User: The target is a helix-turn-helix protein from Sphingobacteriaceae, possibly one domain of it: MTNATGLKIKAIAANIRNKREKKNYTQEYLAYKLSISQNAYSKIELGYTKITLERLFQIAEILEVDAVSLINSD

The starting design is a nanobody: QVQLQESGGGLVQAGGSLRLSCAASGRTFSIYDMGWFRQAPGTEREFVAAIIVIDGKRYYADSVKGRFTISIDKAKNTVYLQMNSLKPEDTAVYYCAADRGKSPANGLNYWGQGTQVTVSS

Structure prediction before any mutation:
Amino acid sequence: MTNATGLKIKAIAANIRNKREKKNYTQEYLAYKLSISQNAYSKIELGYTKITLERLFQIAEILEVDAVSLINSD
Amino acid sequence: QVQLQESGGGLVQAGGSLRLSCAASGRTFSIYDMGWFRQAPGTEREFVAAIIVIDGKRYYADSVKGRFTISIDKAKNTVYLQMNSLKPEDTAVYYCAADRGKSPANGLNYWGQGTQVTVSS
Repeated sequence: MTNATGLKIKAIAANIRNKREKKNYTQEYLAYKLSISQNAYSKIELGYTKITLERLFQIAEILEVDAVSLINSD
Repeated sequence: QVQLQESGGGLVQAGGSLRLSCAASGRTFSIYDMGWFRQAPGTEREFVAAIIVIDGKRYYADSVKGRFTISIDKAKNTVYLQMNSLKPEDTAVYYCAADRGKSPANGLNYWGQGTQVTVSS
């Protein structure tokens, strides 16, 4: 059973994955740009790892999207 | 601070090959990676390939693996994209990009003007 905050975190992780795939980036390349391992990056997209606001903005900058679009879970 | 000039685009039949070039000038000593992106009309710009300057590690979008090869000539500050087995789906404006910082928060992205690649059936 996941509370409302946990559901939002999983939705943000899914939004990140969807935008990366739409723009044809690999997880490997995004991990390189973020200076983390591919395994660590994969955990972000699976919602296994809490991410900081700083990390969220870095991901948005790489993906060339507004960070609000990653947060919005319609 | 860094200027990128692309060349080598054009019209080619499906199954054909093209080689794109991107010459970097200016403060090139600070470039960490270089890459190629593409944009077809009505779509978002998408990643194609990248190469890390210091160690030559290459990254490819899954859609081009096995068909496209990125390489670099450090003496000329030039990155290349060899495109083989071209398909109509590869039709796009191809952009060269360079990134001075490894972290997006610290780096500036530089982009070329784009070169049109058209693959006819």

Where do they meet?

Model: The site centres on a target helix bearing Glu28, Tyr29, Tyr32 and Lys33, along with nearby Lys23, Asn24 and Tyr25 and a second patch around Glu61, Ile62 and Glu64. The nanobody uses both its framework and its CDR loops. Numbering is sequential along each chain, with no antibody scheme. All structures and effects here are model predictions, untested by experiment.

User: The first step gives the nanobody threonine in place of Asp33, serine in place of Ile52, tryptophan in place of Gly101 and leucine in place of Gly107. What happens?

Model: Computed binding goes up, and this becomes the working design. In CDR1, Thr33 gives up a salt bridge to target Lys33 but keeps the hydrogen bond to target Tyr32 and now packs against it. Ser52 in CDR2 touches that ring, as isoleucine did. In CDR3, Leu107 adds a nonpolar contact with target Ile62, while Trp101 finds no lasting partner. No single change can take the credit.

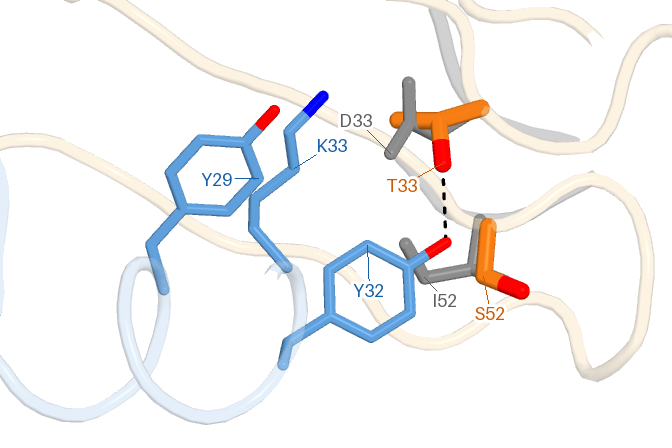
Threonine in place of Asp33 and serine in place of Ile52, by target Tyr29, Tyr32 and Lys33, with old side chains gray, new ones orange and target residues blue. These views use one predicted model apiece and draw its polar contacts as dashes; the text goes by what most predictions agree on, which may be fewer bonds.

User: What about leucine in place of Tyr59, serine in place of Asp99 and phenylalanine in place of Leu107?

Model: The design ranks far worse and is set aside. It has no reliable pose, so only the old contacts offer clues. Tyr59 in CDR2 lies against target Glu28, Tyr29 and Tyr32, and Asp99 in CDR3 forms a salt bridge with target Lys33. Losing the ring or the charge could matter, as could the added bulk at 107.

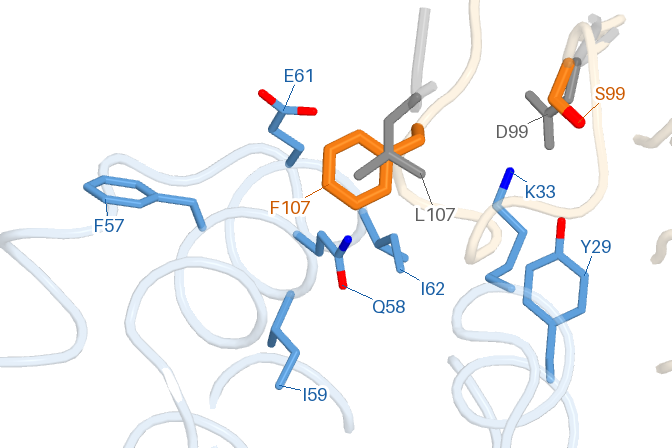
Phenylalanine in place of Leu107 and serine in place of Asp99, overlaid on the earlier pose near target Lys33, Glu61 and Ile62.

User: And phenylalanine in place of Ala50, alone?

Model: The modelled interface deteriorates sharply, so alanine stays. This CDR2 residue rests its methyl group on target Tyr29. With phenylalanine the complex cannot be placed with confidence, which suggests there is no room for a ring.

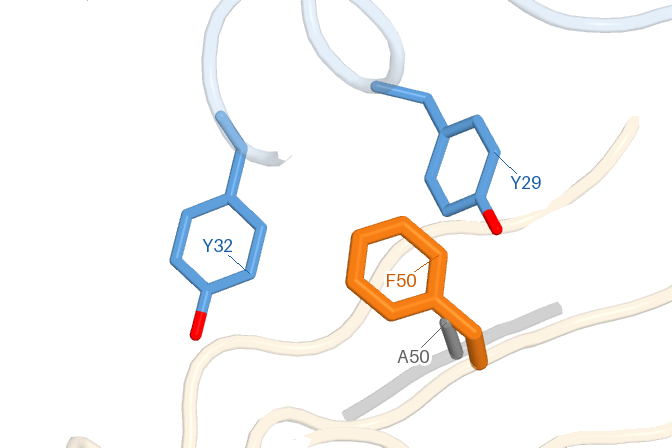
Phenylalanine in place of Ala50, beside target Tyr29 and Tyr32.

User: How does arginine in place of Asn109 fare?

Model: It is predicted to boost binding and joins the working design. Asparagine at this CDR3 position has no stable contact, whereas the longer, positive arginine forms a salt bridge with target Glu64 and a hydrogen bond to target Tyr25. These apparently outweigh its closeness to the like charge of target Lys33. Elsewhere, binder Thr33 gains a hydrogen bond to that lysine, and binder Ser63 one to target Asn24.

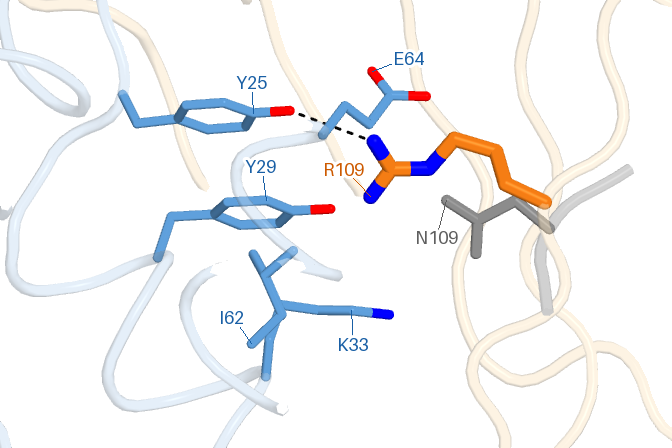
Arginine in place of Asn109, among target Tyr25, Tyr29, Lys33, Ile62 and Glu64.

User: Next is tyrosine in place of Ala50, asparagine in place of Tyr59 and serine in place of Ala105.

Model: That set is far inferior by the score and is dropped. No dependable pose emerges. A ring at 50 may again crowd target Tyr29, while asparagine offers little of the broad packing surface of Tyr59. Ala105 in CDR3 only grazes target Glu61, making it a less obvious suspect.

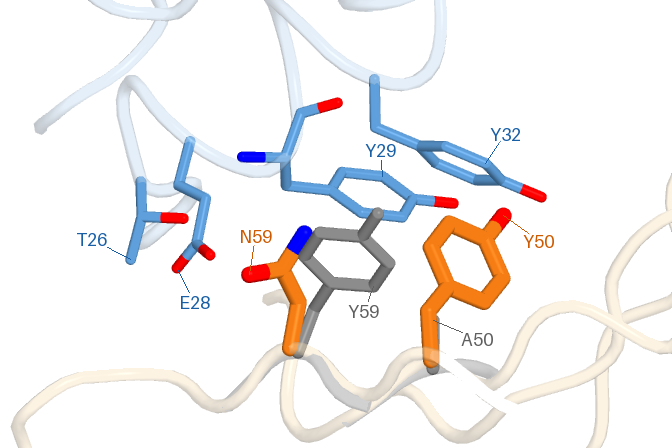
Asparagine in place of Tyr59 and tyrosine in place of Ala50, overlaid on the earlier pose near target Glu28, Tyr29 and Tyr32.

User: What does glutamate in place of Ala50 do?

Model: Computed binding goes down steeply, and Ala50 is kept. The methyl contact with target Tyr29 gives way to an uncertain pose. Since both an acid and an aromatic fare badly alone, size is the likely common problem, and burying a charge may add to it.

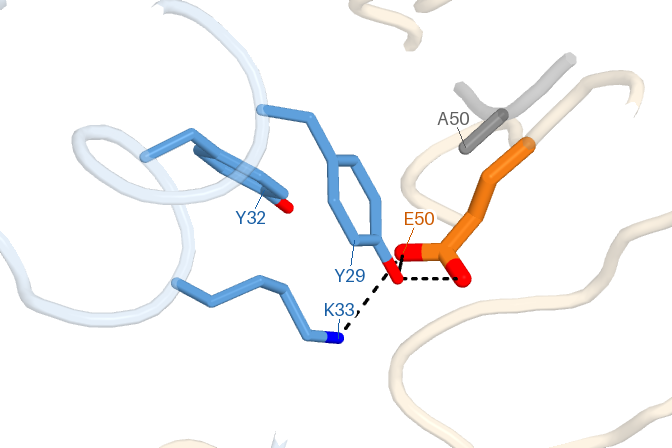
Glutamate in place of Ala50, near target Tyr29, Tyr32 and Lys33.

User: Take isoleucine in place of Tyr59, phenylalanine in place of Lys102, aspartate in place of Pro104 and phenylalanine in place of Leu107.

Model: This ranks much worse and is discarded. The binding mode is unresolved. Lys102 and Pro104 in CDR3 have no steady contacts in the working design, though proline may shape the loop. The known contacts at stake are those of the Tyr59 ring and of Leu107 with target Glu61 and Ile62.

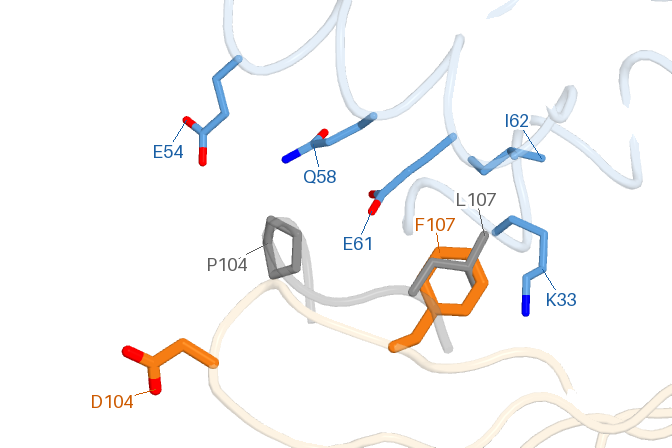
Phenylalanine in place of Leu107 and aspartate in place of Pro104, overlaid on the earlier pose near target Gln58, Glu61 and Ile62.

User: And isoleucine in place of Tyr59, with tryptophan in place of Asp99 and asparagine in place of Arg109?

Model: The combination is predicted to diminish binding greatly, so the working design stands. It removes the ring at 59 and the salt bridges to target Lys33 and Glu64, leaving no trustworthy pose. Earlier designs dock with Asn109, so that reversal probably does not explain the whole loss.

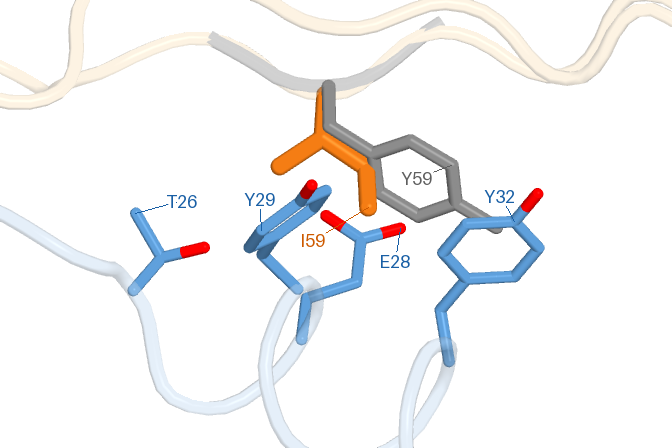
Isoleucine in place of Tyr59, overlaid on the earlier pose near target Glu28, Tyr29 and Tyr32.

User: What of arginine in place of the binder's Tyr32, valine in place of Tyr59, arginine in place of Pro104 and aspartate in place of Leu107?

Model: The modelled interface deteriorates badly, and none is kept. Binder Tyr32, in CDR1, has a backbone hydrogen bond with target Tyr32, but the variant's pose is too uncertain to show whether it survives. Valine may be too small to replace the ring at 59, and Asp107 could be repelled by target Glu61.

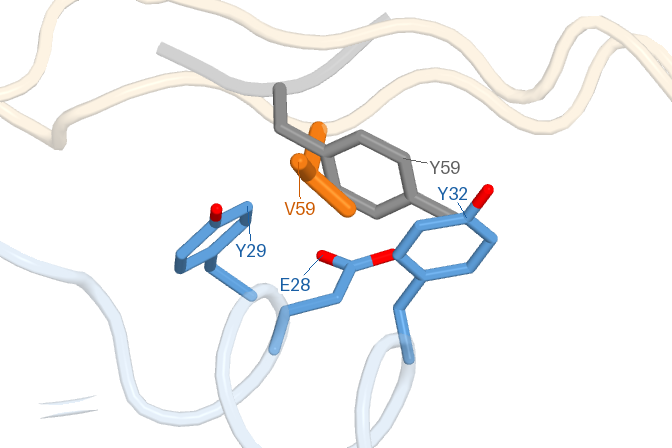
Valine in place of Tyr59, beside target Glu28, Tyr29 and Tyr32.

User: Suppose we have lysine in place of Ser52, isoleucine in place of Ala105 and glutamate in place of Arg109.

Model: By the score it is far inferior, and it goes no further. There is no convincing pose. Glutamate at 109 would turn attraction to target Glu64 into repulsion, a plausible cause. Lysine at 52 might also fit poorly against target Tyr32, and the effect of Ile105 cannot be separated out.

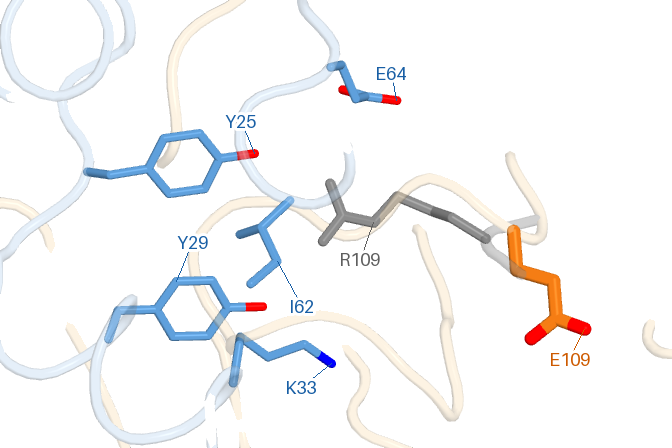
Glutamate in place of Arg109, overlaid on the earlier pose near target Tyr25, Lys33 and Glu64.

User: How about phenylalanine in place of the binder's Tyr32, aspartate in place of Tyr59, tyrosine in place of Lys102 and glutamate in place of Pro104?

Model: Computed binding goes down a long way, leaving the working design unchanged. The model settles on no pose. Aspartate at 59 would trade a packing ring for a negative charge beside target Glu28, though the accompanying changes may contribute.

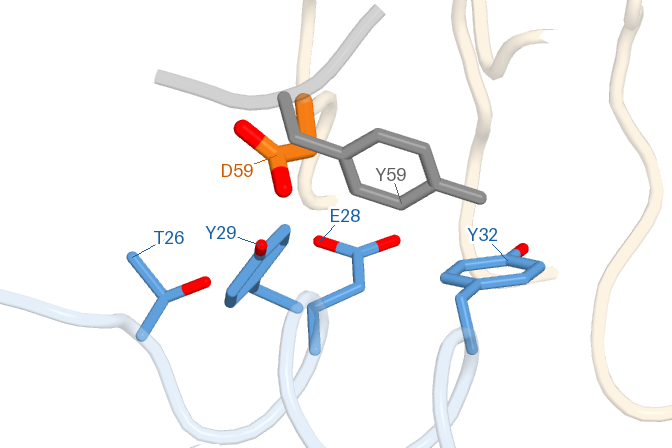
Aspartate in place of Tyr59, near target Glu28, Tyr29 and Tyr32.

User: And just glutamine in place of Asp99?

Model: It ranks far worse, so aspartate remains. Neutral glutamine cannot keep the salt bridge to target Lys33, and the pose becomes unreliable. With threonine at binder position 33, Asp99 is the only acid paired with that lysine, so its charge may be crucial here. Glutamine's extra length could also hurt.

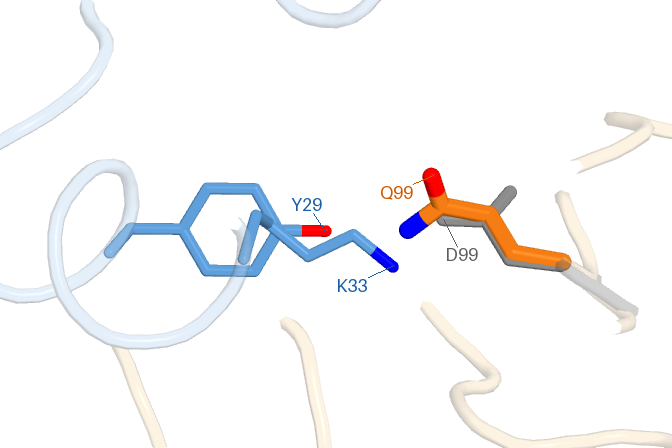
Glutamine in place of Asp99, overlaid on the earlier pose near target Tyr29 and Lys33.

User: What happens with aspartate in place of Thr33, phenylalanine in place of Tyr59 and serine in place of Asp99?

Model: The modelled interface improves, and all three enter the working design. Asp33 restores its salt bridge to target Lys33 while still bonding to and packing on target Tyr32. Ser99 hydrogen-bonds to the lysine, so the acid has effectively moved. This may explain why serine is tolerated now, unlike in the second step. Phe59 keeps the packing on target Glu28, Tyr29 and Tyr32, suggesting the hydroxyl is dispensable.

Elsewhere, binder Tyr32 trades its backbone bond for packing on target Tyr32, Leu107 reaches target Gln58, Arg109 bonds to target Tyr29, and Ser63 loses its bond to target Asn24. The gain belongs to the set as a whole.

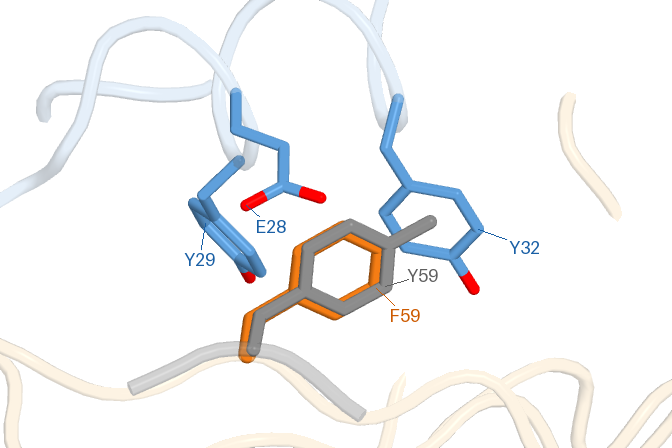
Phenylalanine in place of Tyr59, against target Glu28, Tyr29 and Tyr32.

User: Then tyrosine in place of Asp33?

Model: This is predicted to diminish binding severely and is not adopted. No credible pose remains. Target Lys33 again loses its only acidic partner, and a bulky ring may also crowd target Tyr32.

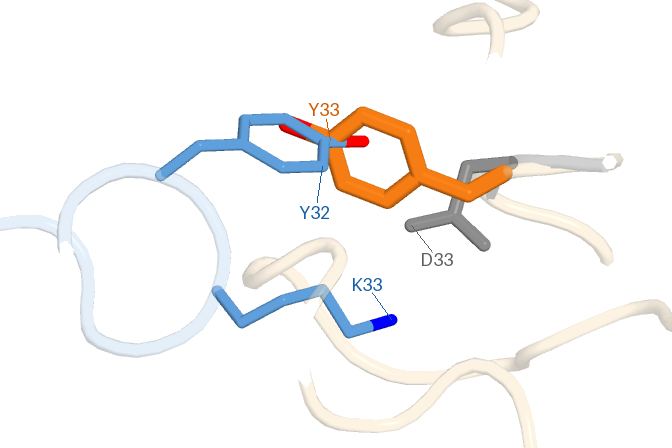
Tyrosine in place of Asp33, overlaid on the earlier pose near target Tyr32 and Lys33.

User: What about leucine in place of Ala50, tryptophan in place of Phe59 and asparagine in place of Ser99?

Model: The variant ranks much worse and is left behind. Its placement is uncertain. Each side chain grows: at 50 and 59 against target Tyr29, and at 99 beside target Lys33. Crowding fits the earlier results at 50, but tryptophan and asparagine cannot be judged separately.

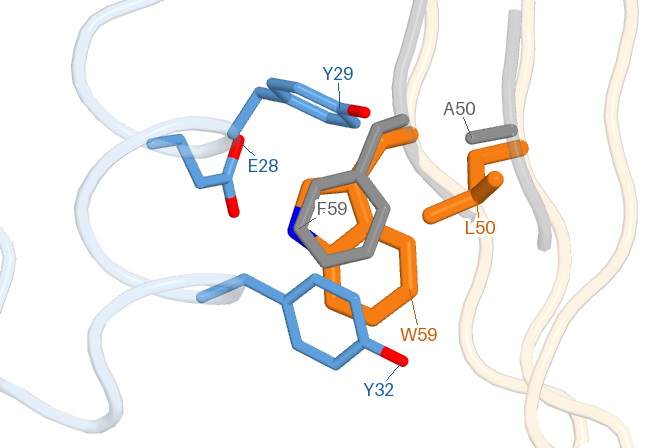
Tryptophan in place of Phe59 and leucine in place of Ala50, near target Glu28, Tyr29 and Tyr32.

User: And glycine in place of Leu107?

Model: Computed binding stays about level, and the working design keeps leucine. Glycine loses the packing on target Gln58 and Glu61. In the framework, Glu46 loses a hydrogen bond to target Asn24 as Ser63 gains one, and Trp111 leaves target Glu64. Leucine's contacts therefore seem to add little in this design.

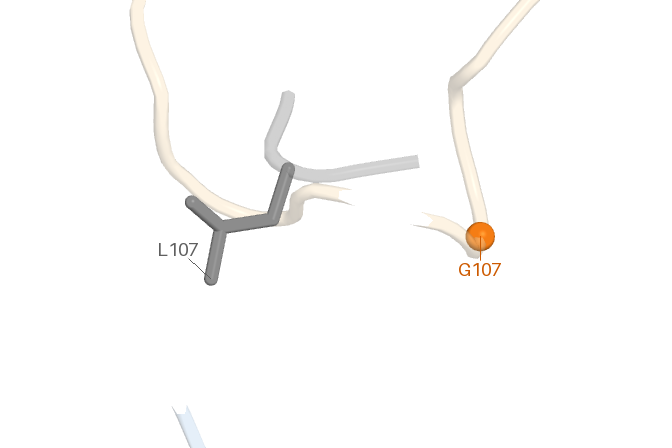
Glycine in place of Leu107, with the old binder overlaid on the new pose and no target residue close enough to draw.

User: Which design comes out best, and what does this target want?

Model: The best is the one from step thirteen: QVQLQESGGGLVQAGGSLRLSCAASGRTFSIYDMGWFRQAPGTEREFVAAISVIDGKRFYADSVKGRFTISIDKAKNTVYLQMNSLKPEDTAVYYCAASRWKSPANLLRYWGQGTQVTVSS

It ranks far better than the start and has a confidently predicted interface, differing by Ser52, Phe59, Ser99, Trp101, Leu107 and Arg109.

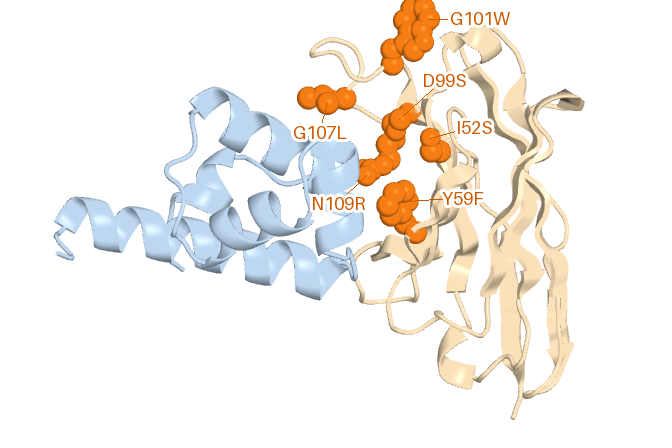
The whole final complex, with the target pale blue, the binder pale orange and side chains that differ from the start as orange spheres.

The predictions favor small alanine at binder position 50 against target Tyr29, and phenylalanine or tyrosine at 59 across target Glu28, Tyr29 and Tyr32, although 59 is never changed alone. They favor an acid for target Lys33, with Asp33 beside Ser99 in the best design, and arginine at 109 reaching target Glu64, the only gain isolated to one change. Framework Phe37, Glu44, Glu46 and Phe47 hold the target's Lys23 to Tyr25 stretch, but their importance is untested. Position 107 accepts leucine or glycine. The predictions argue against enlarging residue 50 or leaving target Lys33 without an acidic partner and, less directly, against a nonaromatic residue at 59 or a negative charge at 109.